The binder covers a patch of dihydrodipicolinate reductase from Pseudooceanicola marinus where strands and loops present leucine, methionine and tryptophan side chains, bordered by charged and polar groups. The binder is a helical miniprotein of 90 residues.

Target sequence: MSLSHHTVPHGLCALACLAFLSPPAEASDTHTISNRNDFVALVAGAQLSALGVTMRIDGDGRIRGEMLGTGLSGRWHWRDDLFCRQLSWGDRRSKEECQTVTLISQTLRFTSDAGEGQSKDFWLRR

Starting binder sequence: RIKEKFRRAASPSLSFEEKAEIVRELIEELKLSDNARRILLSAIEESRRNRNALVEVFQFLVFIYLEMEDDDDDDDDLQEIIFAFFDRLQ

The two are predicted to dock like this:
């Protein structure tokens, strides 16, 4: 089942479109990260932050961080324009998930199921 | 059952406060560490001032359930439930 249209409701989309003058097709702050080298250039030395989560993504395939006060770790590789990763959090382990990556100004958006699923945004900090 | 509570939280008939209570129940049922519980419950309290915080907590709980539990059933269902939860909170 495709989830590509589970995006923002009609009314919110109208307001968001007016507030964001930078659609994907424009030369703007938004663009899809389509290769490994560009991805590493973005995340190397940066901290990715969201509510209750901080992490660092290293160019050697490691993910290190903390989620809700508990250690977060993992591994990643780049495949077919996708960021594919597996996470460990405390005693829990995730399955591998492959995500599209979009840079929106200083925010890195990871979208699950190869772009068809849910998105999670992280603010990049140096 | 935890999955049914996720579905119930997304019901269009629930008020914000009713959704928040179900989210609180989900936090208890996932048997999270004391630190994770404290942080998520604090975020529910923050949602009284910023309703997006409740959406963030709900998405965290779905993420934990989908990604960190060994349960392969109906993963597509839960993604639709997240969308419905977000849509109704507007």
């Amino acid at each position: 089942m495709s989830l590509s249209h589970h995006t923002v409701p009609h009314g919110l989309c109208a307001l968001a479109c007016l507030a964001f003058l930078s659609p994907p097709a424009e030369a703007s702050d938004t663009h899809t990260i389509s290769n490994r080298n560009d991805f590493v250039a973005l995340v190397a030395g940066a901290q990715l932050s969201a509510l209750g989560v901080t992490m660092r993504i290293d160019g050697d395939g490691r993910i290190r961080g903390e989620m809700l006060g508990t250690g977060l770790s993992g591994r990643w590789h780049w495949r077919d324009d996708l960021f594919c990763r597996q996470l460990s959090w405390g005693d829990r382990r995730s399955k591998e998930e492959c995500q599209t990556v979009t840079l929106i100004s200083q925010t890195l958006r990871f979208t699950s199921d190869a772009g068809e699923g849910q998105s999670k945004d992280f603010w990049l900090r140096r | 059952r935890i999955k049914e509570k996720f579905r119930r939280a997304a019901s269009p008939s629930l008020s914000f406060e009713e959704k928040a209570e179900i989210v609180r129940e989900l936090i208890e049922e996932l048997k999270l560490s004391d630190n994770a519980r404290r942080i998520l419950l604090s975020a529910i309290e923050e949602s009284r001032r910023n309703r997006n915080a409740l959406v963030e907590v709900f998405q965290f709980l779905v993420f934990i359930y989908l990604e960190m539990e060994d349960d392969d059933d109906d993963d597509d269902d839960l993604q639709e439930i997240i969308f419905a939860f977000f849509d109704r909170l507007q």

At the start, binder helices 3 and 4 lie against the target's hydrophobic L51, M67, L68, L87 and W89, while acidic binder residues pair with the target's R85, R92 and K95. All structures and binding outcomes here come from computation, not from laboratory measurement. Each mutant is built on and compared with the parent, meaning the best design so far.

## Mutant 1

What happens when the starting binder takes L32->R, L40->H and E67->D?

Prediction: Binding is predicted to be greatly impaired. In the parent, L32 rests on target W89, L40 rests on target L68, and E67 forms a salt bridge with target R85. The mutant cannot be placed reliably on the target. Making two hydrophobic contacts polar is a plausible cause, though the shorter acid may also matter.

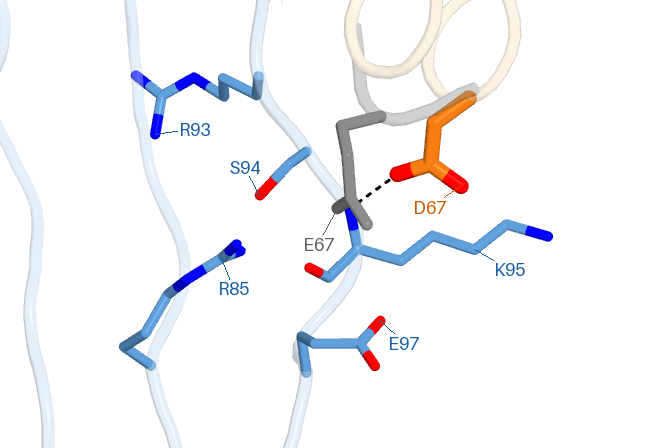
E67->D is shown with the old side chain in gray, the new one in orange, and target R85, R93, S94, K95 and E97 in blue. Dashes in these pictures mark polar contacts in a single prediction; the text goes by what most predictions agree on, which may be fewer bonds.

## Mutant 2

How does A36->R, in helix 3, fare on its own?

Prediction: It is far inferior by the score. The parent's alanine sits against target L68 and W89, and with arginine no dependable complex emerges. A site that suits a methyl group probably has little room for a long, charged side chain.

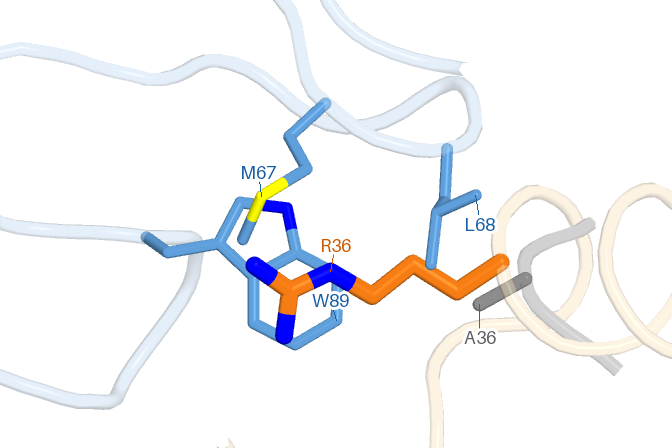
A36->R is laid onto the parent's pose beside target M67, L68 and W89.

## Mutant 3

What does V57->A do in helix 4?

Prediction: This change is predicted to improve binding greatly, and the mutant becomes the parent. Neither valine nor alanine keeps a steady contact with the target, so direct contacts do not explain the gain. Elsewhere, binder N35 now meets target G69, binder A36 makes a backbone-to-backbone hydrogen bond with target L68, and binder I64 reaches target R92. The smaller residue may let the helices settle more snugly against the target.

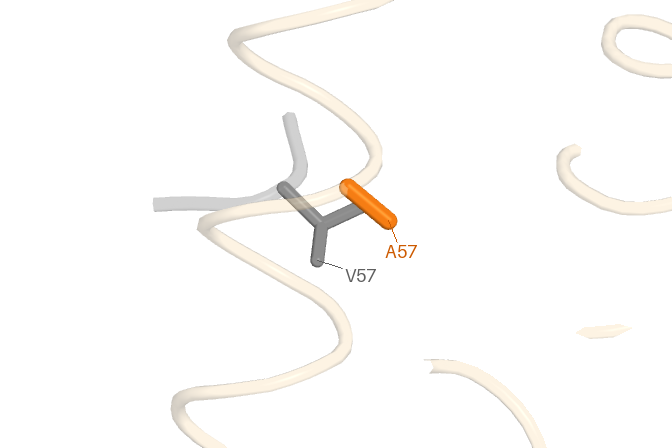
V57->A is shown with no target residue near enough to draw.

## Mutant 4

With A57 in place, what follows from L30->E, K31->Q and Q79->N?

Prediction: The mutant is far inferior by the score. In the parent, L30 in helix 2 hydrogen-bonds through its backbone to target R92, K31 grazes that arginine, and Q79 in helix 5 hydrogen-bonds to target D113. The mutant's placement is uncertain. Asparagine may be too short for the D113 bond, or glutamate may unsettle helix 2, but the effects cannot be separated.

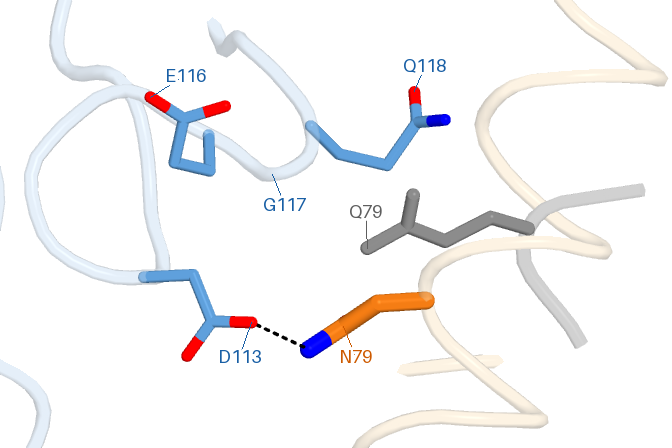
Q79->N appears with target D113, E116, G117 and Q118.

## Mutant 5

How do A36->G, L40->F and D72->G act together?

Prediction: They are predicted to impair binding severely. The parent's A36 and L40 both lean on target L68, whereas its loop residue D72 only brushes target K95. No clear binding mode remains. Glycine could loosen helix 3 and phenylalanine could crowd the target leucine, although neither is tested alone.

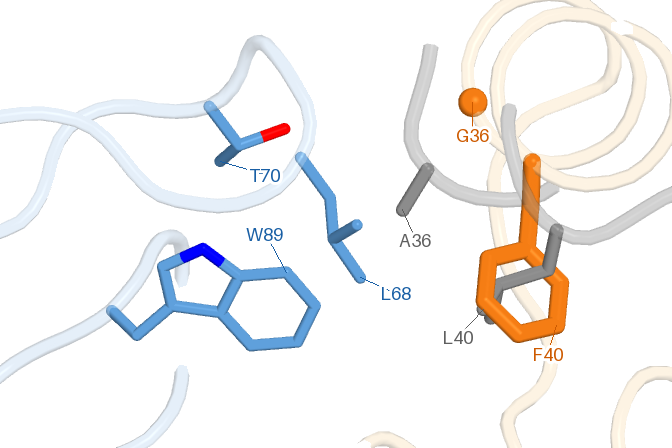
A36->G and L40->F are overlaid on the parent's pose near target L68, T70 and W89.

## Mutant 6

What is the effect of L40->I alone?

Prediction: By the score, isoleucine is far inferior. The parent's leucine contacts target L68, while the mutant has no trustworthy docked position. The two side chains match in size and are both hydrophobic, so shape is the likely issue: isoleucine branches next to the backbone, which shifts its bulk and suits a helix less well.

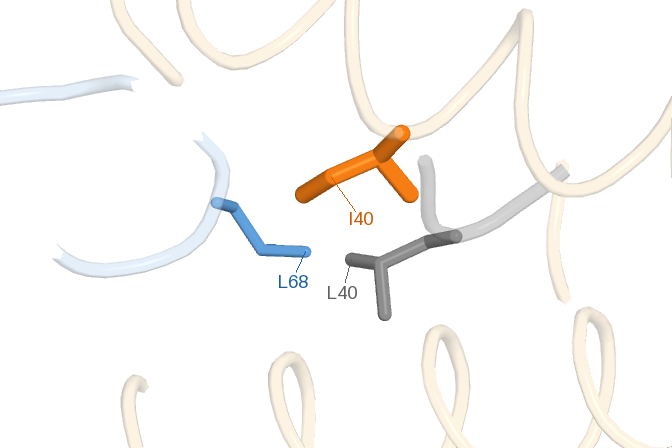
L40->I is shown next to target L68.

## Mutant 7

What if L40->I is paired with I64->M?

Prediction: The pair is predicted to impair binding greatly. In the parent, I64 in helix 4 lies against target W89 and R92; the mutant's contacts cannot be assigned with confidence. Since L40->I causes a large drop by itself, this shows only that a flexible methionine at 64 does not rescue it.

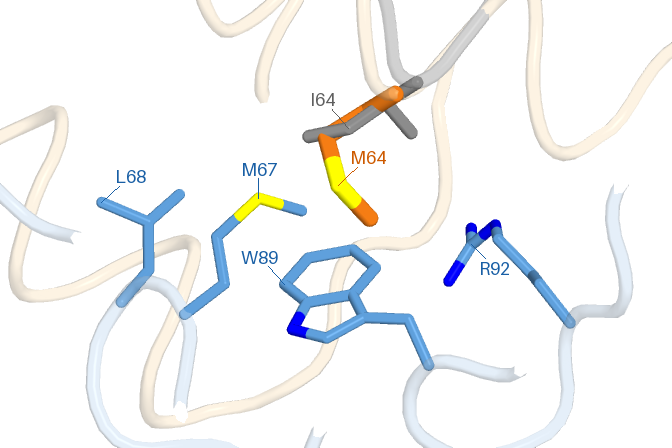
I64->M is laid onto the parent's pose with target M67, L68, W89 and R92.

## Mutant 8

Where do L30->N, A36->V and I64->Y leave the design?

Prediction: They leave it far inferior by the score. The parent's A36 and I64 both touch target W89, and its L30 backbone bonds to target R92. No convincing complex forms in the model. Enlarging two residues beside the same tryptophan may overfill that space, though the polar residue at 30 could contribute.

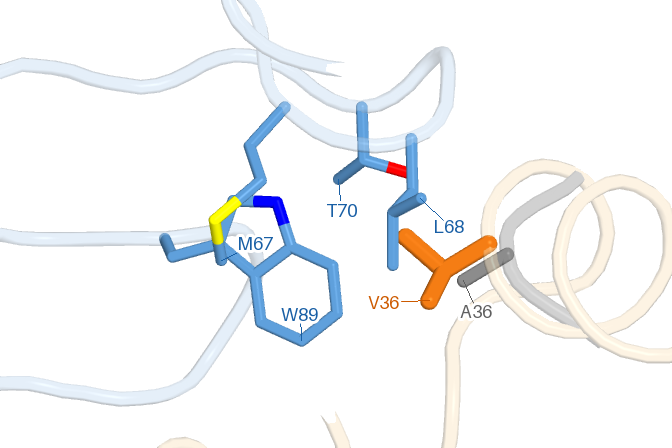
A36->V is superimposed on the parent's pose among target M67, L68, T70 and W89.

## Mutant 9

How does the single change I64->L compare with the parent?

Prediction: Leucine is predicted to impair binding sharply. The parent's isoleucine fits against target W89 and R92, and its isomer leaves the binder without a well-defined position. Taken with mutant 6, this suggests that each site needs a particular shape, since leucine is favored at binder position 40 and isoleucine at 64.

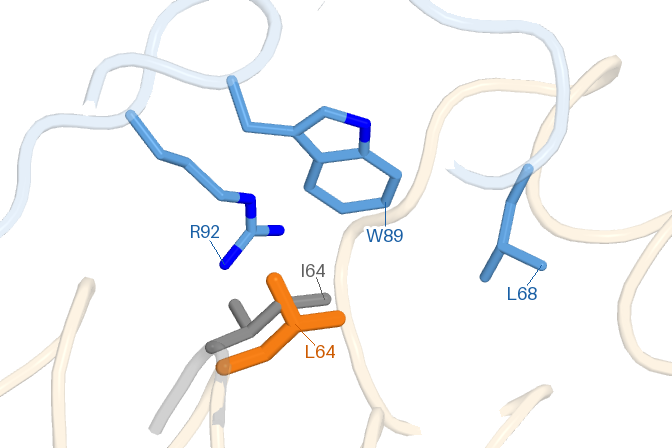
I64->L appears beside target L68, W89 and R92.

## Mutant 10

What comes of L30->I with E67->T?

Prediction: The result is far inferior by the score. The parent's L30 bonds to target R92 through its backbone, and E67 at this stage only skims target R93 and S94. These contacts do little to explain why the mutant cannot be docked reliably. Both new residues branch near the backbone and might strain their helices.

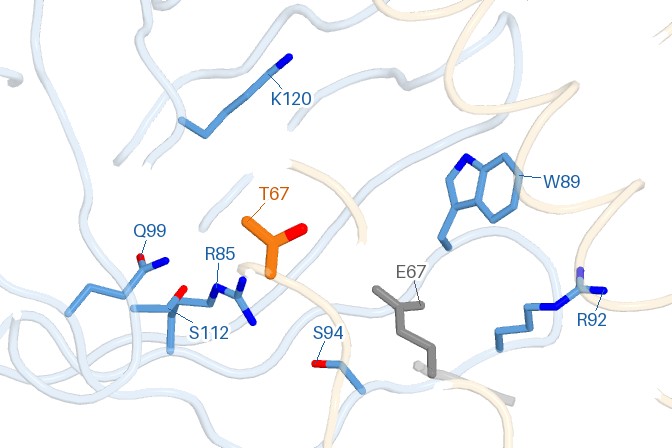
E67->T is laid onto the parent's pose, with target residues including R85, W89, R92 and S94.

## Mutant 11

How does the binder respond to L32->P, N35->L and F63->V?

Prediction: Its binding is predicted to be heavily impaired. In the parent, L32 covers part of target W89, N35 hydrogen-bonds to the backbone of target G69, and F63 rests on target M67. The mutant's arrangement is unresolved. Proline restricts the loop, leucine has no side-chain hydrogen-bonding group, and valine lacks the ring's reach, so any of them could be responsible.

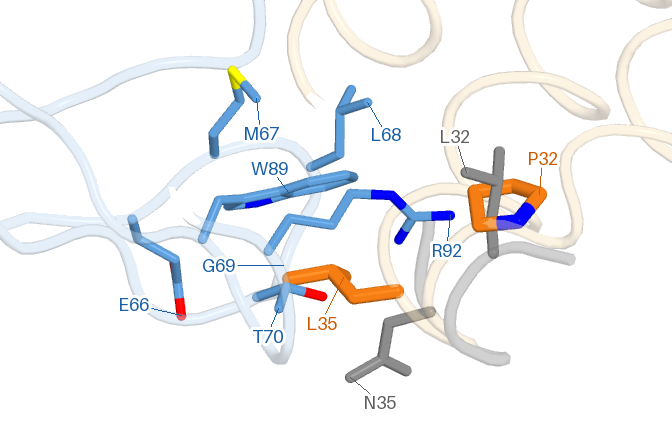
N35->L and L32->P are overlaid on the parent's pose near target L68, G69, T70, W89 and R92.

## Mutant 12

What do F63->H, D70->N and I82->M bring?

Prediction: This combination is far inferior by the score. The parent sets F63 against target M67 and I82 against target Q118, with D70 at the fringe of target K95. The mutant finds no credible fit. A more polar ring may be a poorer partner for methionine, but the other changes could share the blame.

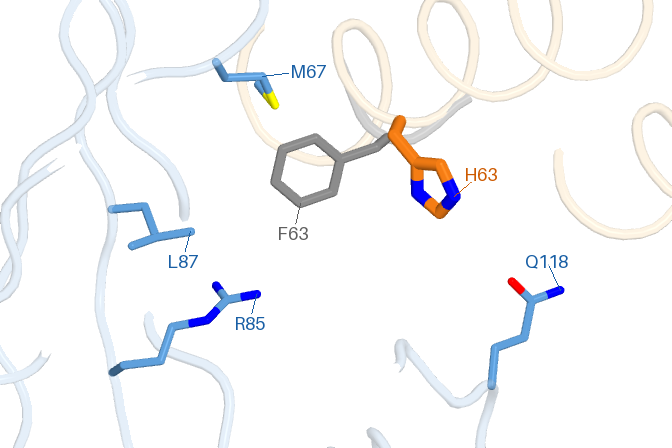
F63->H is shown with target M67, R85, L87 and Q118.

## Mutant 13

What is expected from N35->E, A36->Q and F60->W?

Prediction: Together they are predicted to impair binding greatly. The parent's F60 nestles among target G52, V53, M67 and L68, while N35 and A36 hydrogen-bond to the backbone of target G69 and L68. The mutant yields no reliable interface. All three replacements are larger, which may keep the binder from approaching this loop closely.

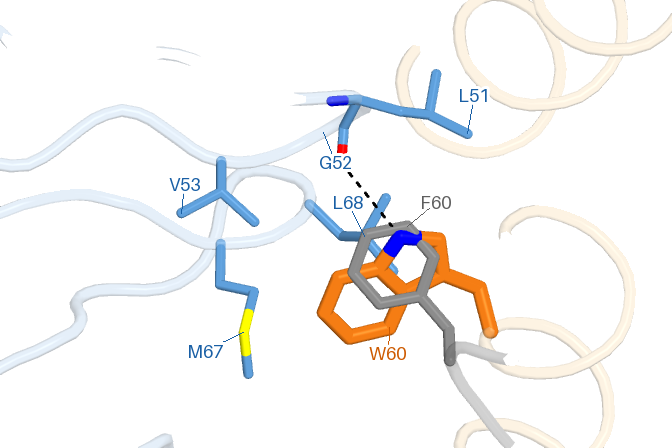
F60->W appears among target L51, G52, V53, M67 and L68.

## Mutant 14

How do L30->M, E56->Q and Q79->Y fare?

Prediction: The mutant is superior by the score, and all three changes pass into the new parent. Binder M30 keeps the backbone bond to target R92, and Q56 keeps the contact with target L51. Y79 lies against target Q118, replacing the glutamine's hydrogen bond to target D113, and binder M68 gains a contact with target S88. Removing a charge beside a leucine may help, as may the tyrosine's broad face, but no change is isolated.

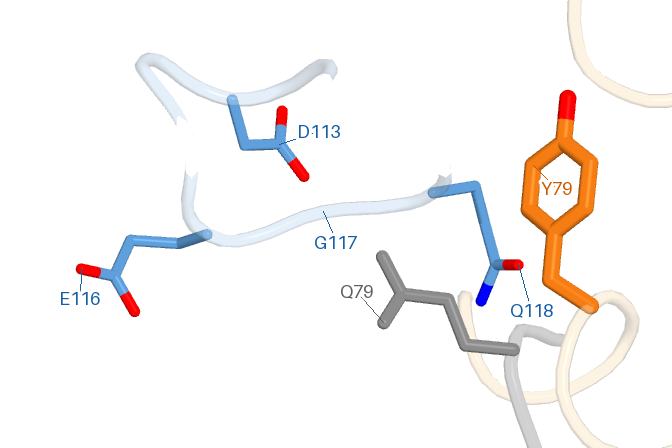
Q79->Y is shown with target D113, E116, G117 and Q118.

## Mutant 15

What happens with K31->L and I64->N?

Prediction: Binding is predicted to be severely impaired. The parent's K31 makes only glancing contact with target R92, whereas I64 sits firmly on target W89 and R92. The mutant cannot be positioned with any certainty. Given mutant 9, losing isoleucine's hydrophobic shape is the likelier cause.

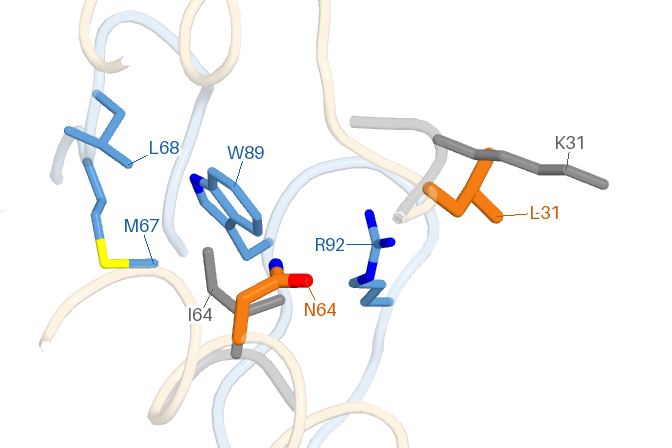
I64->N and K31->L are laid onto the parent's pose beside target M67, L68, W89 and R92.

## Mutant 16

What is the effect of L32->I with D72->E?

Prediction: The mutant is inferior by the score, so the parent stays. Both loop residues keep their partners, with I32 against target W89 and E72 salt-bridged to target K95. However, the backbone bond to target R92 moves from binder M30 to K31, and binder Y79 loses target Q118. These conservative changes may shift how the binder sits.

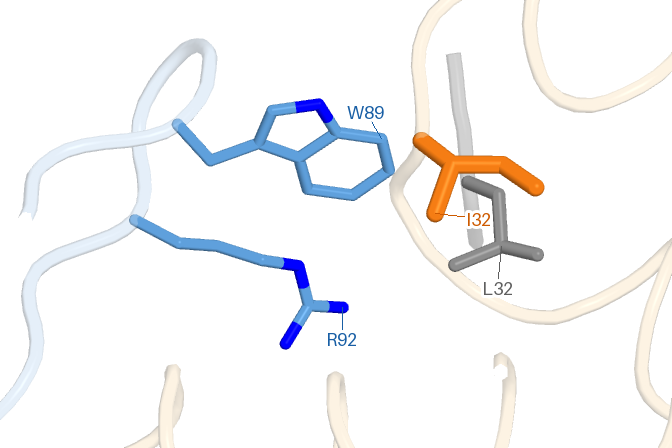
L32->I appears next to target W89 and R92.

## Mutant 17

How do M68->F and E69->D, in helix 4, compare with the parent?

Prediction: They are predicted to improve binding, and both are kept. Like the methionine, F68 contacts target L87, W89, R92, R93 and S94, though it gives up S88. D69 preserves the salt bridge with target R92. Nearby, binder E67 regains its salt bridge with target R85 and settles against target S94. A rigid ring and a shorter acid may seat this end of the helix better, but their contributions cannot be told apart.

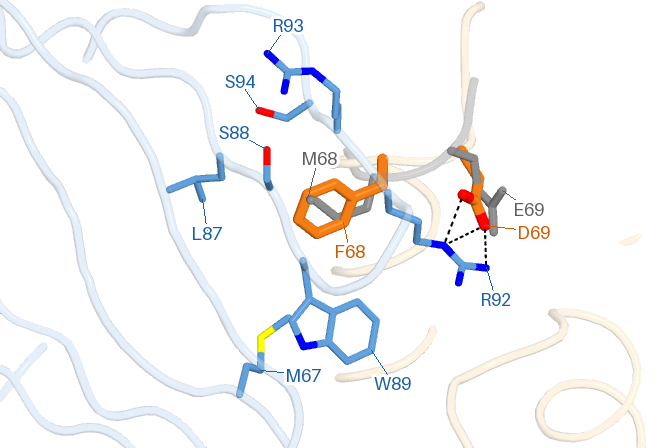
M68->F and E69->D are shown with target M67, L87, S88, W89, R92, R93 and S94.

## The best design

Mutant 17 is the best overall and is far superior to the start by the score. It carries L30->M, E56->Q, V57->A, M68->F, E69->D and Q79->Y.

Final binder sequence: RIKEKFRRAASPSLSFEEKAEIVRELIEEMKLSDNARRILLSAIEESRRNRNALVQAFQFLVFIYLEFDDDDDDDDDLYEIIFAFFDRLQ

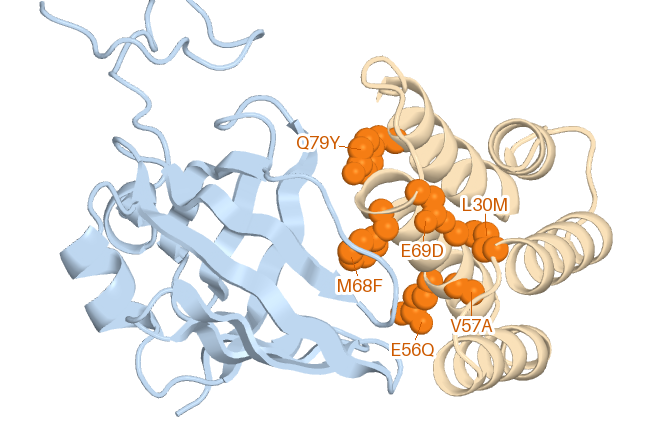
The final complex shows the target in pale blue and the binder in pale orange, with side chains that differ from the start as orange spheres.

## What this target wants

The predictions favor a closely fitted hydrophobic face around target M67, L68 and W89. On the binder, that means leucine at 32 and 40, a small alanine at 36, isoleucine at 39 and 64, and phenylalanine at 60, 63 and 68. Single changes support A36, L40 and I64 most directly, along with alanine at 57, which seems to act indirectly. Position 39 is never varied, and the rest are tested only in combinations.

Around that face, the favored design hydrogen-bonds to target T70, G69 and L68 through S33, N35 and the A36 backbone, and to target R92 through the M30 backbone. Acids at binder positions 67 and 69 pair with target R85 and R92, a neutral Q56 meets target L51, and an aromatic Y79 meets target Q118.

The predictions argue against a bulky, charged residue at 36 and against swapping leucine and isoleucine at 40 or 64. Less directly, they disfavor polar replacements in the hydrophobic face. At the center of this interface, the shape of a side chain appears to matter as much as its hydrophobicity.